Mutating a minibinder against an EthD family reductase

The starting design is a 66-residue helical minibinder, and the modelling finds no reliable way to seat it on its target, an EthD family reductase. All structures and binding effects here are computed estimates that only experiments could confirm.

Target sequence: MVKIVAFVRKKDDLTQDAFRAYWQDHHANVVAALPGLRKYVQNPALDMGGRREWPYDGVAELWFDDVDAVRVAFDSEEAARVREDEPNFTKAIDWLLATEFPVMG

Starting binder: MLSKEEKLELLREALKANPELRESSIDSIRENVPDSEERERLAKEVSQIFAAIFFAIAALIEKVKQ

Predicted starting complex, target first:
């Protein structure tokens, strides 16, 4: 099993609340339609009371069976809809393809 | 006259319905517009319109809560 880890920065003109609402209640439906998607988790950033500057506003995690399943998903019409929607609420997305090595839990 | 809670319920239902209407509209464009460049331009514009509607409804919900 492989995972896309996407690091998201919100558009400058959105509040954190507006960004999170759009992500949870609109964009999530767009992403959930991806073929071969096994699990999808949104991780909005937590405020640490200004203790340090955050480089991202949230992290998305998307699990697929393997690299070939990711390629099928990326080439789909559903992925085109994801890419169309991203600029509606984000200014930047950085991502990597990863595997997991569970250490605890 | 609707209560605060009744207003919030209606607005949240409208917000919930928004992504389904967007998908239906984009599907109609892709089924009925033959030129691939025009199809992609229209789908992008529709996506932007529904995002604007989403944010407007979300802002109204916050106003009603206060």
């Amino acid at each position: 099993m492989v995972k896309i880890v996407a690091f998201v920065r919100k558009k400058d003109d959105l509040t954190q609340d507006a960004f999170r609402a759009y992500w949870q209640d609109h964009h999530a439906n767009v992403v959930a339609a991806l073929p071969g998607l096994r699990k999808y988790v949104q991780n909005p950033a937590l405020d640490m009371g200004g203790r340090r500057e955050w480089p991202y506003d949230g992290v998305a995690e998307l699990w697929f069976d393997d690299v070939d399943a990711v390629r099928v998903a990326f080439d789909s019409e559903e992925a085109a809809r994801v890419r169309e929607d991203e600029p509606n609420f984000t200014k930047a997305i950085d991502w990597l393809l990863a595997t997991e090595f569970p250490v605890m839990g | 006259m609707l209560s605060k809670e009744e207003k919030l319920e209606l607005l949240r239902e409208a917000l919930k319905a928004n992504p389904e209407l967007r998908e239906s509209s984009i599907d109609s464009i892709r089924e009925n517009v033959p030129d691939s460049e025009e199809r992609e331009r229209l789908a992008k514009e529709v996506s932007q319109i529904f995002a604007a509607i989403f944010f407007a409804i979300a802002a109204l919900i916050e106003k009603v809560k206060q």

Each step mutates the incumbent, the best design so far. Target residues are always identified as such, and all others belong to the binder.

Q: Is P19A likely to reinforce the interaction with the target?

A: Yes, it is predicted to, and the variant becomes the incumbent. The binder now takes a definite pose, although A19, in its first helix, makes no consistent contact with the target. The benefit may be indirect: proline lacks the backbone hydrogen that holds a helix together, whereas alanine suits helices well.

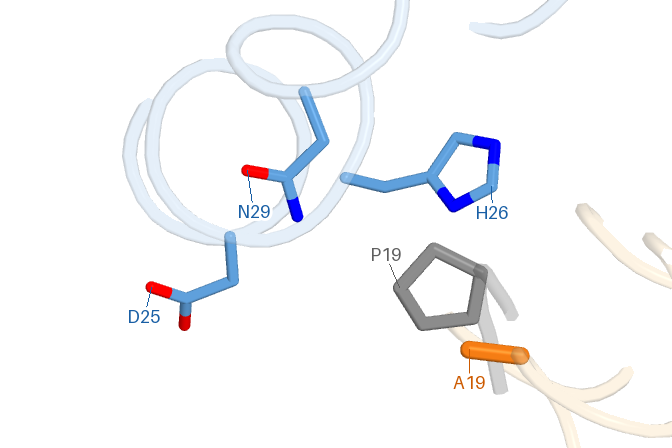
P19A is shown near target D25, H26 and N29, with the old side chain gray, the new one orange and the target's residues blue. Throughout, dashed lines are the polar contacts of just the one model drawn; the description keeps to bonds found in a majority of the models.

Q: What is the verdict on A51F+F54R: a help, a hindrance or neither?

A: A major hindrance, by prediction, so the incumbent stays. In the second helix, A51 rested against target Y22 and N88, and F54 against target A21, Y22 and D25. The variant has no reliable pose. A ring at 51 may crowd a close fit, or a charge at 54 may spoil the packing, but the effects cannot be separated.

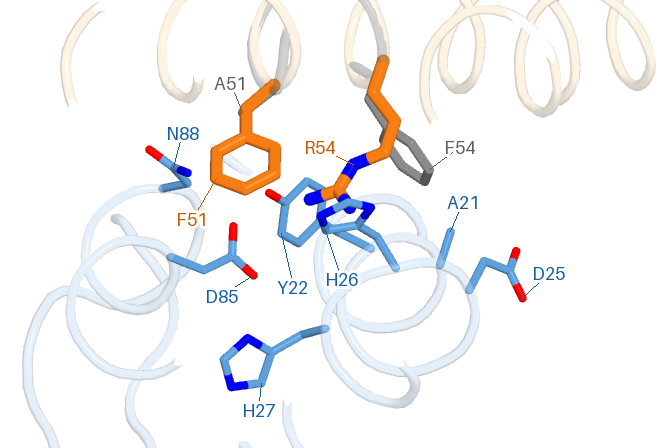
A51F+F54R is laid onto the earlier design's pose, near target A21, Y22, D25 and N88.

Q: Relative to the incumbent, would L15R+K44H be expected to raise or lower binding?

A: Lower it, most likely, and neither mutation is kept. R15 grazes target D17 and A21, where leucine had no consistent contact. H44 packs against and hydrogen bonds to target E84, which lysine only brushed. But the binder shifts. E23 gains a hydrogen bond to target N29, while E40 nears the like charge of target E77. The salt bridges from R22 to target D85 and from R30 to target E84 disappear, as does the hydrogen bond from S47 to target N88. These costs seem to outweigh the gains.

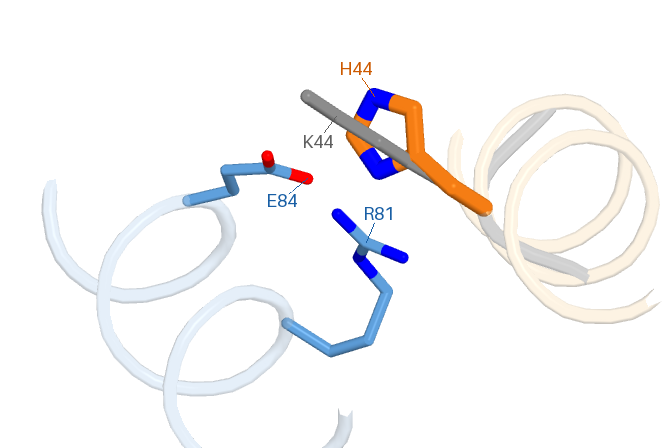
K44H is shown near target R81 and E84, with the old binder laid onto the new pose.

Q: Could A51P+F54M give the binder a tighter hold?

A: No, the modelled hold is far looser, and the pair is dropped. Both original residues lay against target Y22, and the variant cannot be placed with confidence. Proline may distort the helix, and methionine lacks phenylalanine's flat face, so either could be responsible.

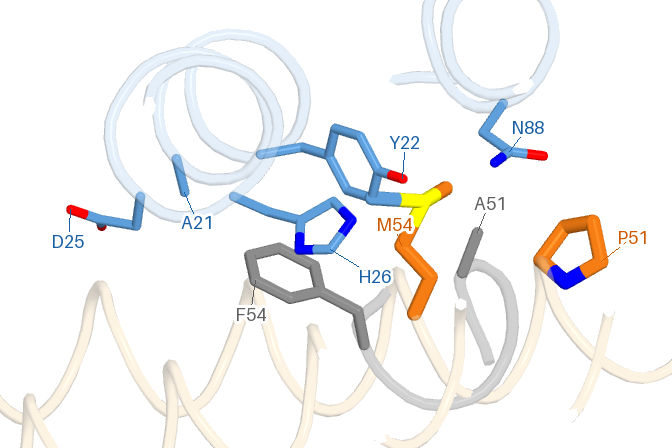
A51P+F54M is shown with target A21, Y22, D25, H26 and N88.

Q: Which tag fits I26Y+F55W: better, worse or tie?

A: Far better in the prediction, making this the new incumbent. I26 only skimmed target R81 and E84, whereas Y26 packs against that arginine. W55 covers target L14, A18 and Y22 as phenylalanine did, but with a larger ring system. The salt bridges also rearrange: R22 and R30 lose theirs, while R39 pairs with target E77 and E40 with target R81. R22 now hydrogen bonds to the backbone of target H26. Broader aromatic surfaces plausibly fit these patches better, though neither mutation can be credited alone.

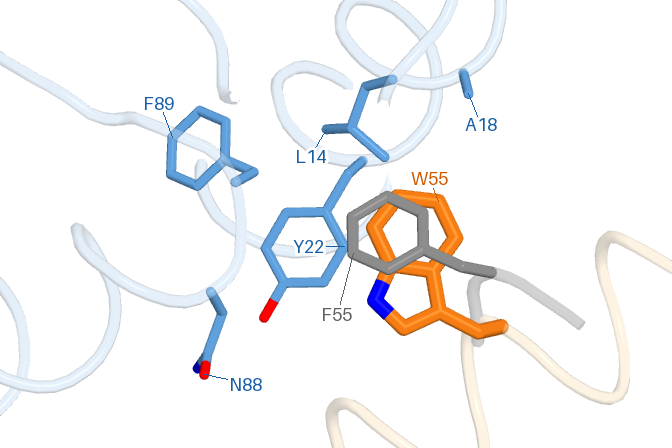
F55W is shown with target L14, A18, Y22, N88 and F89.

Q: Is A19S+K44H likely to strengthen the interaction?

A: No, predicted binding stays about the same, and the incumbent remains. A19 lightly touched target D25, H26 and N29, while serine hydrogen bonds to target H26 and the backbone of target D25. H44 again turns a glancing contact with target E84 into packing and a hydrogen bond. Such bonds may only repay the cost of displacing water.

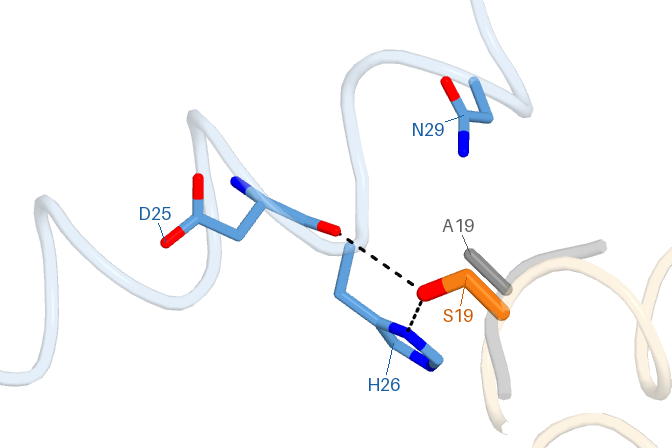
A19S is shown beside target D25, H26 and N29.

Q: Is R22S+A43D a help, a hindrance or neither?

A: Neither, really, as computed, so it is not carried forward. R22 hydrogen bonded to target H26 and packed against target H26 and V30, but the short serine hardly reaches the histidine. D43 keeps alanine's packing against target R81 and adds a salt bridge to it, yet sits near the negative target E77, and E40 loses its own bridge. Gains and losses may cancel.

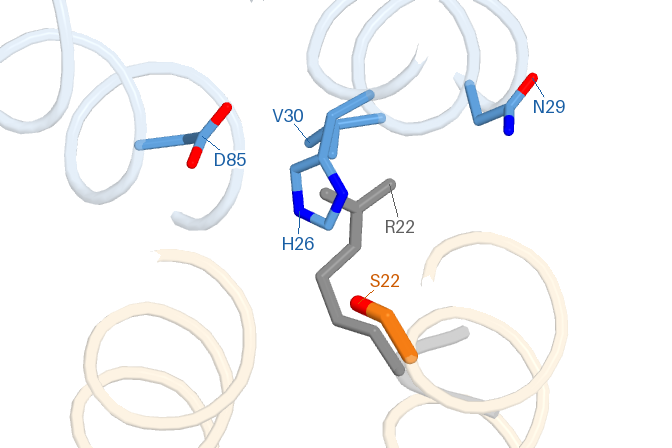
R22S is shown with target H26, N29, V30 and D85.

Q: Would F54W be expected to raise or lower binding relative to the incumbent?

A: Lower it, most likely, so the incumbent stands. Tryptophan keeps phenylalanine's contacts with target A21, Y22 and H26 but loses target D25. That contact also vanished in the previous step with no net penalty, so the contacts do not fully explain the decline.

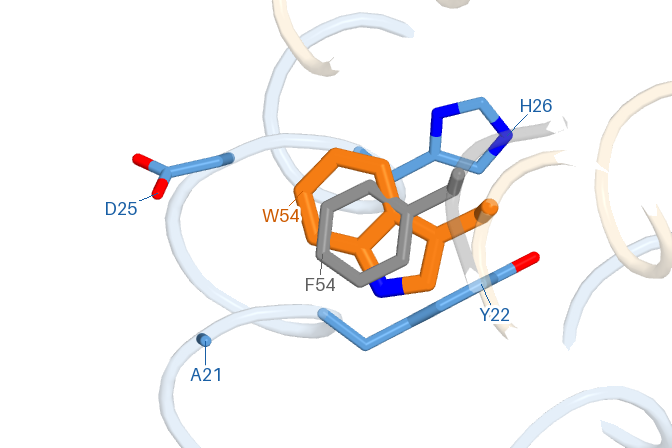
F54W is shown against target A21, Y22, D25 and H26.

Q: Could F50H+A51I tighten the binder's grip?

A: No, the predicted grip is much looser, and both mutations are discarded. F50 merely brushed target H26, while A51 sat against target Y22 and N88. With the pair replaced, no dependable pose emerges. Crowding at 51 would fit the earlier results there, but each of these variants carried a second mutation.

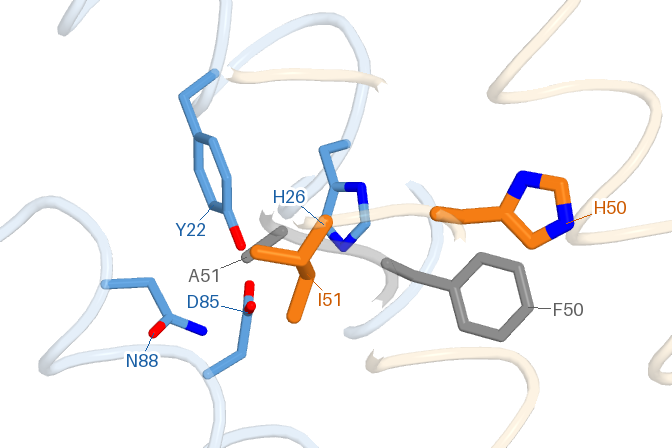
F50H+A51I is shown with target Y22, H26, D85 and N88.

Q: Does A19Q+E40L rate as better, worse or a tie?

A: A computed tie, which leaves the incumbent in place. Q19 packs against and hydrogen bonds to target N29, which alanine only grazed. L40 just reaches target A80, giving up the salt bridge to target R81 but also escaping repulsion from target E84. Packing of A43 against target R81 and of F54 against target D25 is lost too. The trade appears even.

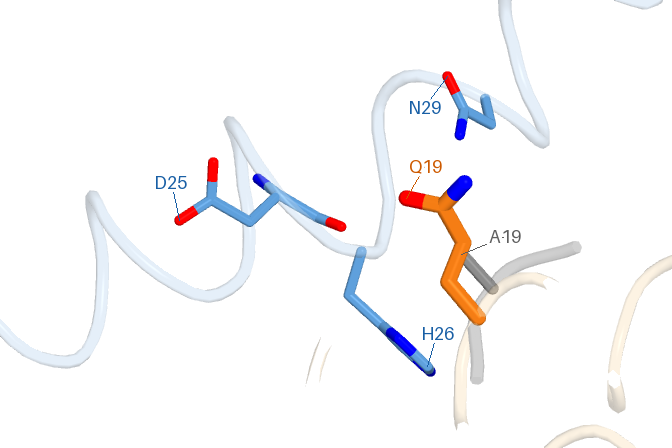
A19Q is shown beside target D25, H26 and N29.

Q: Is the interaction likely to be reinforced by N18R+S47R?

A: No, it is predicted to be severely undermined, and the pair is rejected. N18 had only a faint contact with target H26, and S47 hydrogen bonded to target N88. The variant has no trustworthy pose. A long, charged arginine may not fit where serine did, although N18R could also contribute.

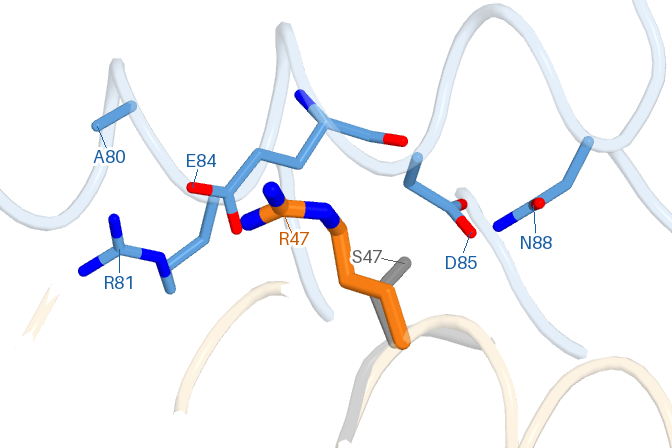
S47R is laid onto the earlier design's pose, near target R81, E84, D85 and N88.

Q: What is the verdict on K44E: help, hindrance or neither?

A: Neither, in the modelling, so K44 stays. Lysine and glutamate both only skim target E84, and F54 loses its contact with target D25. Tolerance of a charge reversal suggests that position 44 contributes little.

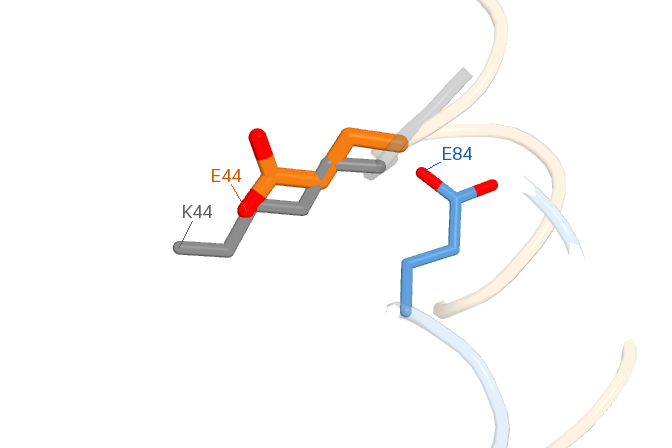
K44E is shown next to target E84.

Q: Against the incumbent, should A19S+F54W raise or lower binding?

A: It is expected to raise it, and the variant becomes the incumbent. S19 replaces alanine's light touch with a hydrogen bond to target H26. W54 again packs against target A21, Y22 and H26 without reaching target D25, and neighbouring W55 gains a hydrogen bond to the backbone of target N88. F54W alone fared worse, and A19S with K44H only tied, so these mutations seem to depend on context. Together they may settle the binder so that the ring NH of W55 finds its partner.

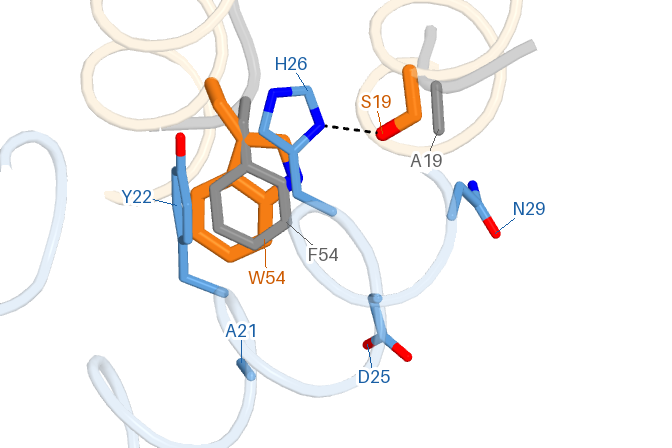
A19S+F54W is shown with target A21, Y22, D25, H26 and N29.

Q: Could E23F+K44H give a tighter hold on the target?

A: No, the computed hold is far looser, and the incumbent is unchanged. F23 packs against target N29 and V30, which glutamate scarcely touched, and H44 again engages target E84 more closely than lysine. However, R22 loses its bond to the backbone of target H26, and S47 switches its hydrogen bond from target N88 to target E84. The new contacts may displace more useful ones.

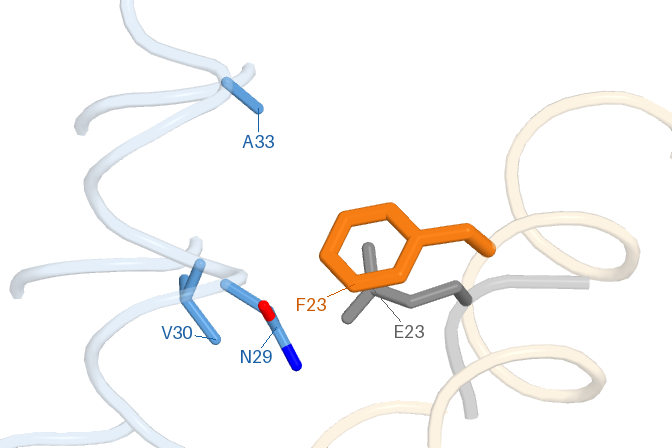
E23F is shown with target N29, V30 and A33.

Q: How should E23F alone be tagged: better, worse or tie?

A: Far worse, by prediction, so E23 is retained. The ring again turns a light touch on target N29 and V30 into packing, and R22 again loses its bond to the backbone of target H26. E23F thus does harm without K44H, perhaps by disturbing its neighbour. That explanation is probably incomplete, since R22S+A43D lost the same bond and tied.

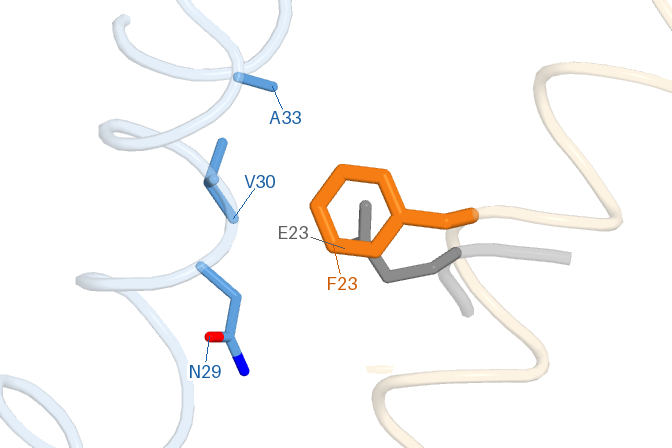
E23F on its own is shown beside target N29, V30 and A33.

Q: Is E23F+W55F likely to reinforce the interaction?

A: No, it is predicted to weaken it greatly, and the incumbent stays. F23 packs as before, while R22 leaves the backbone of target H26 and bonds to target Y22 and D85. F55 still meets target L14 and Y22, but loses target A18 and cannot donate tryptophan's hydrogen bond to target N88. Because E23F alone was already so damaging, the cost of W55F is uncertain.

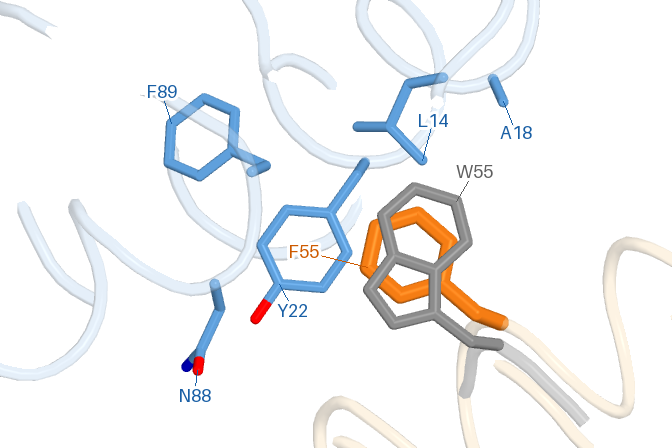
W55F is shown with target L14, A18, Y22, N88 and F89.

The best design overall carries P19S+I26Y+F54W+F55W relative to the start, with position 19 passing through alanine. It has a confidently modelled interface and is predicted to bind far better than the starting design.

Final binder: MLSKEEKLELLREALKANSELRESSYDSIRENVPDSEERERLAKEVSQIFAAIWWAIAALIEKVKQ

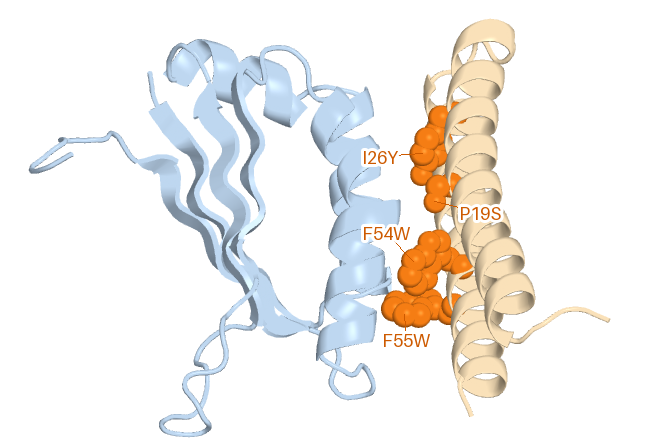
The whole final complex shows the target in pale blue and the binder in pale orange, with side chains that differ from the start as orange spheres.

For this target, the predictions favor large aromatics at binder positions 54 and 55, covering target L14, A18, A21, Y22 and H26. Tryptophan at 55 can also bond to the backbone of target N88, while tryptophan at 54 is favored only alongside serine at 19. Small residues appear to suit the positions facing target N88, namely serine at 47 and alanine at 51. Hydrogen bonding side chains at 19 and 22 engage target H26. Y26 and A43 pack against target R81, E40 pairs with its charge, and R39 pairs with target E77, although 22, 40 and 43 tolerate some paired changes.

The clearest thing to avoid is phenylalanine at 23. Bulk or proline at 51 and arginine at 47 are also suspect, on evidence from paired mutations only, and extra contacts at 44 bring no evident predicted gain.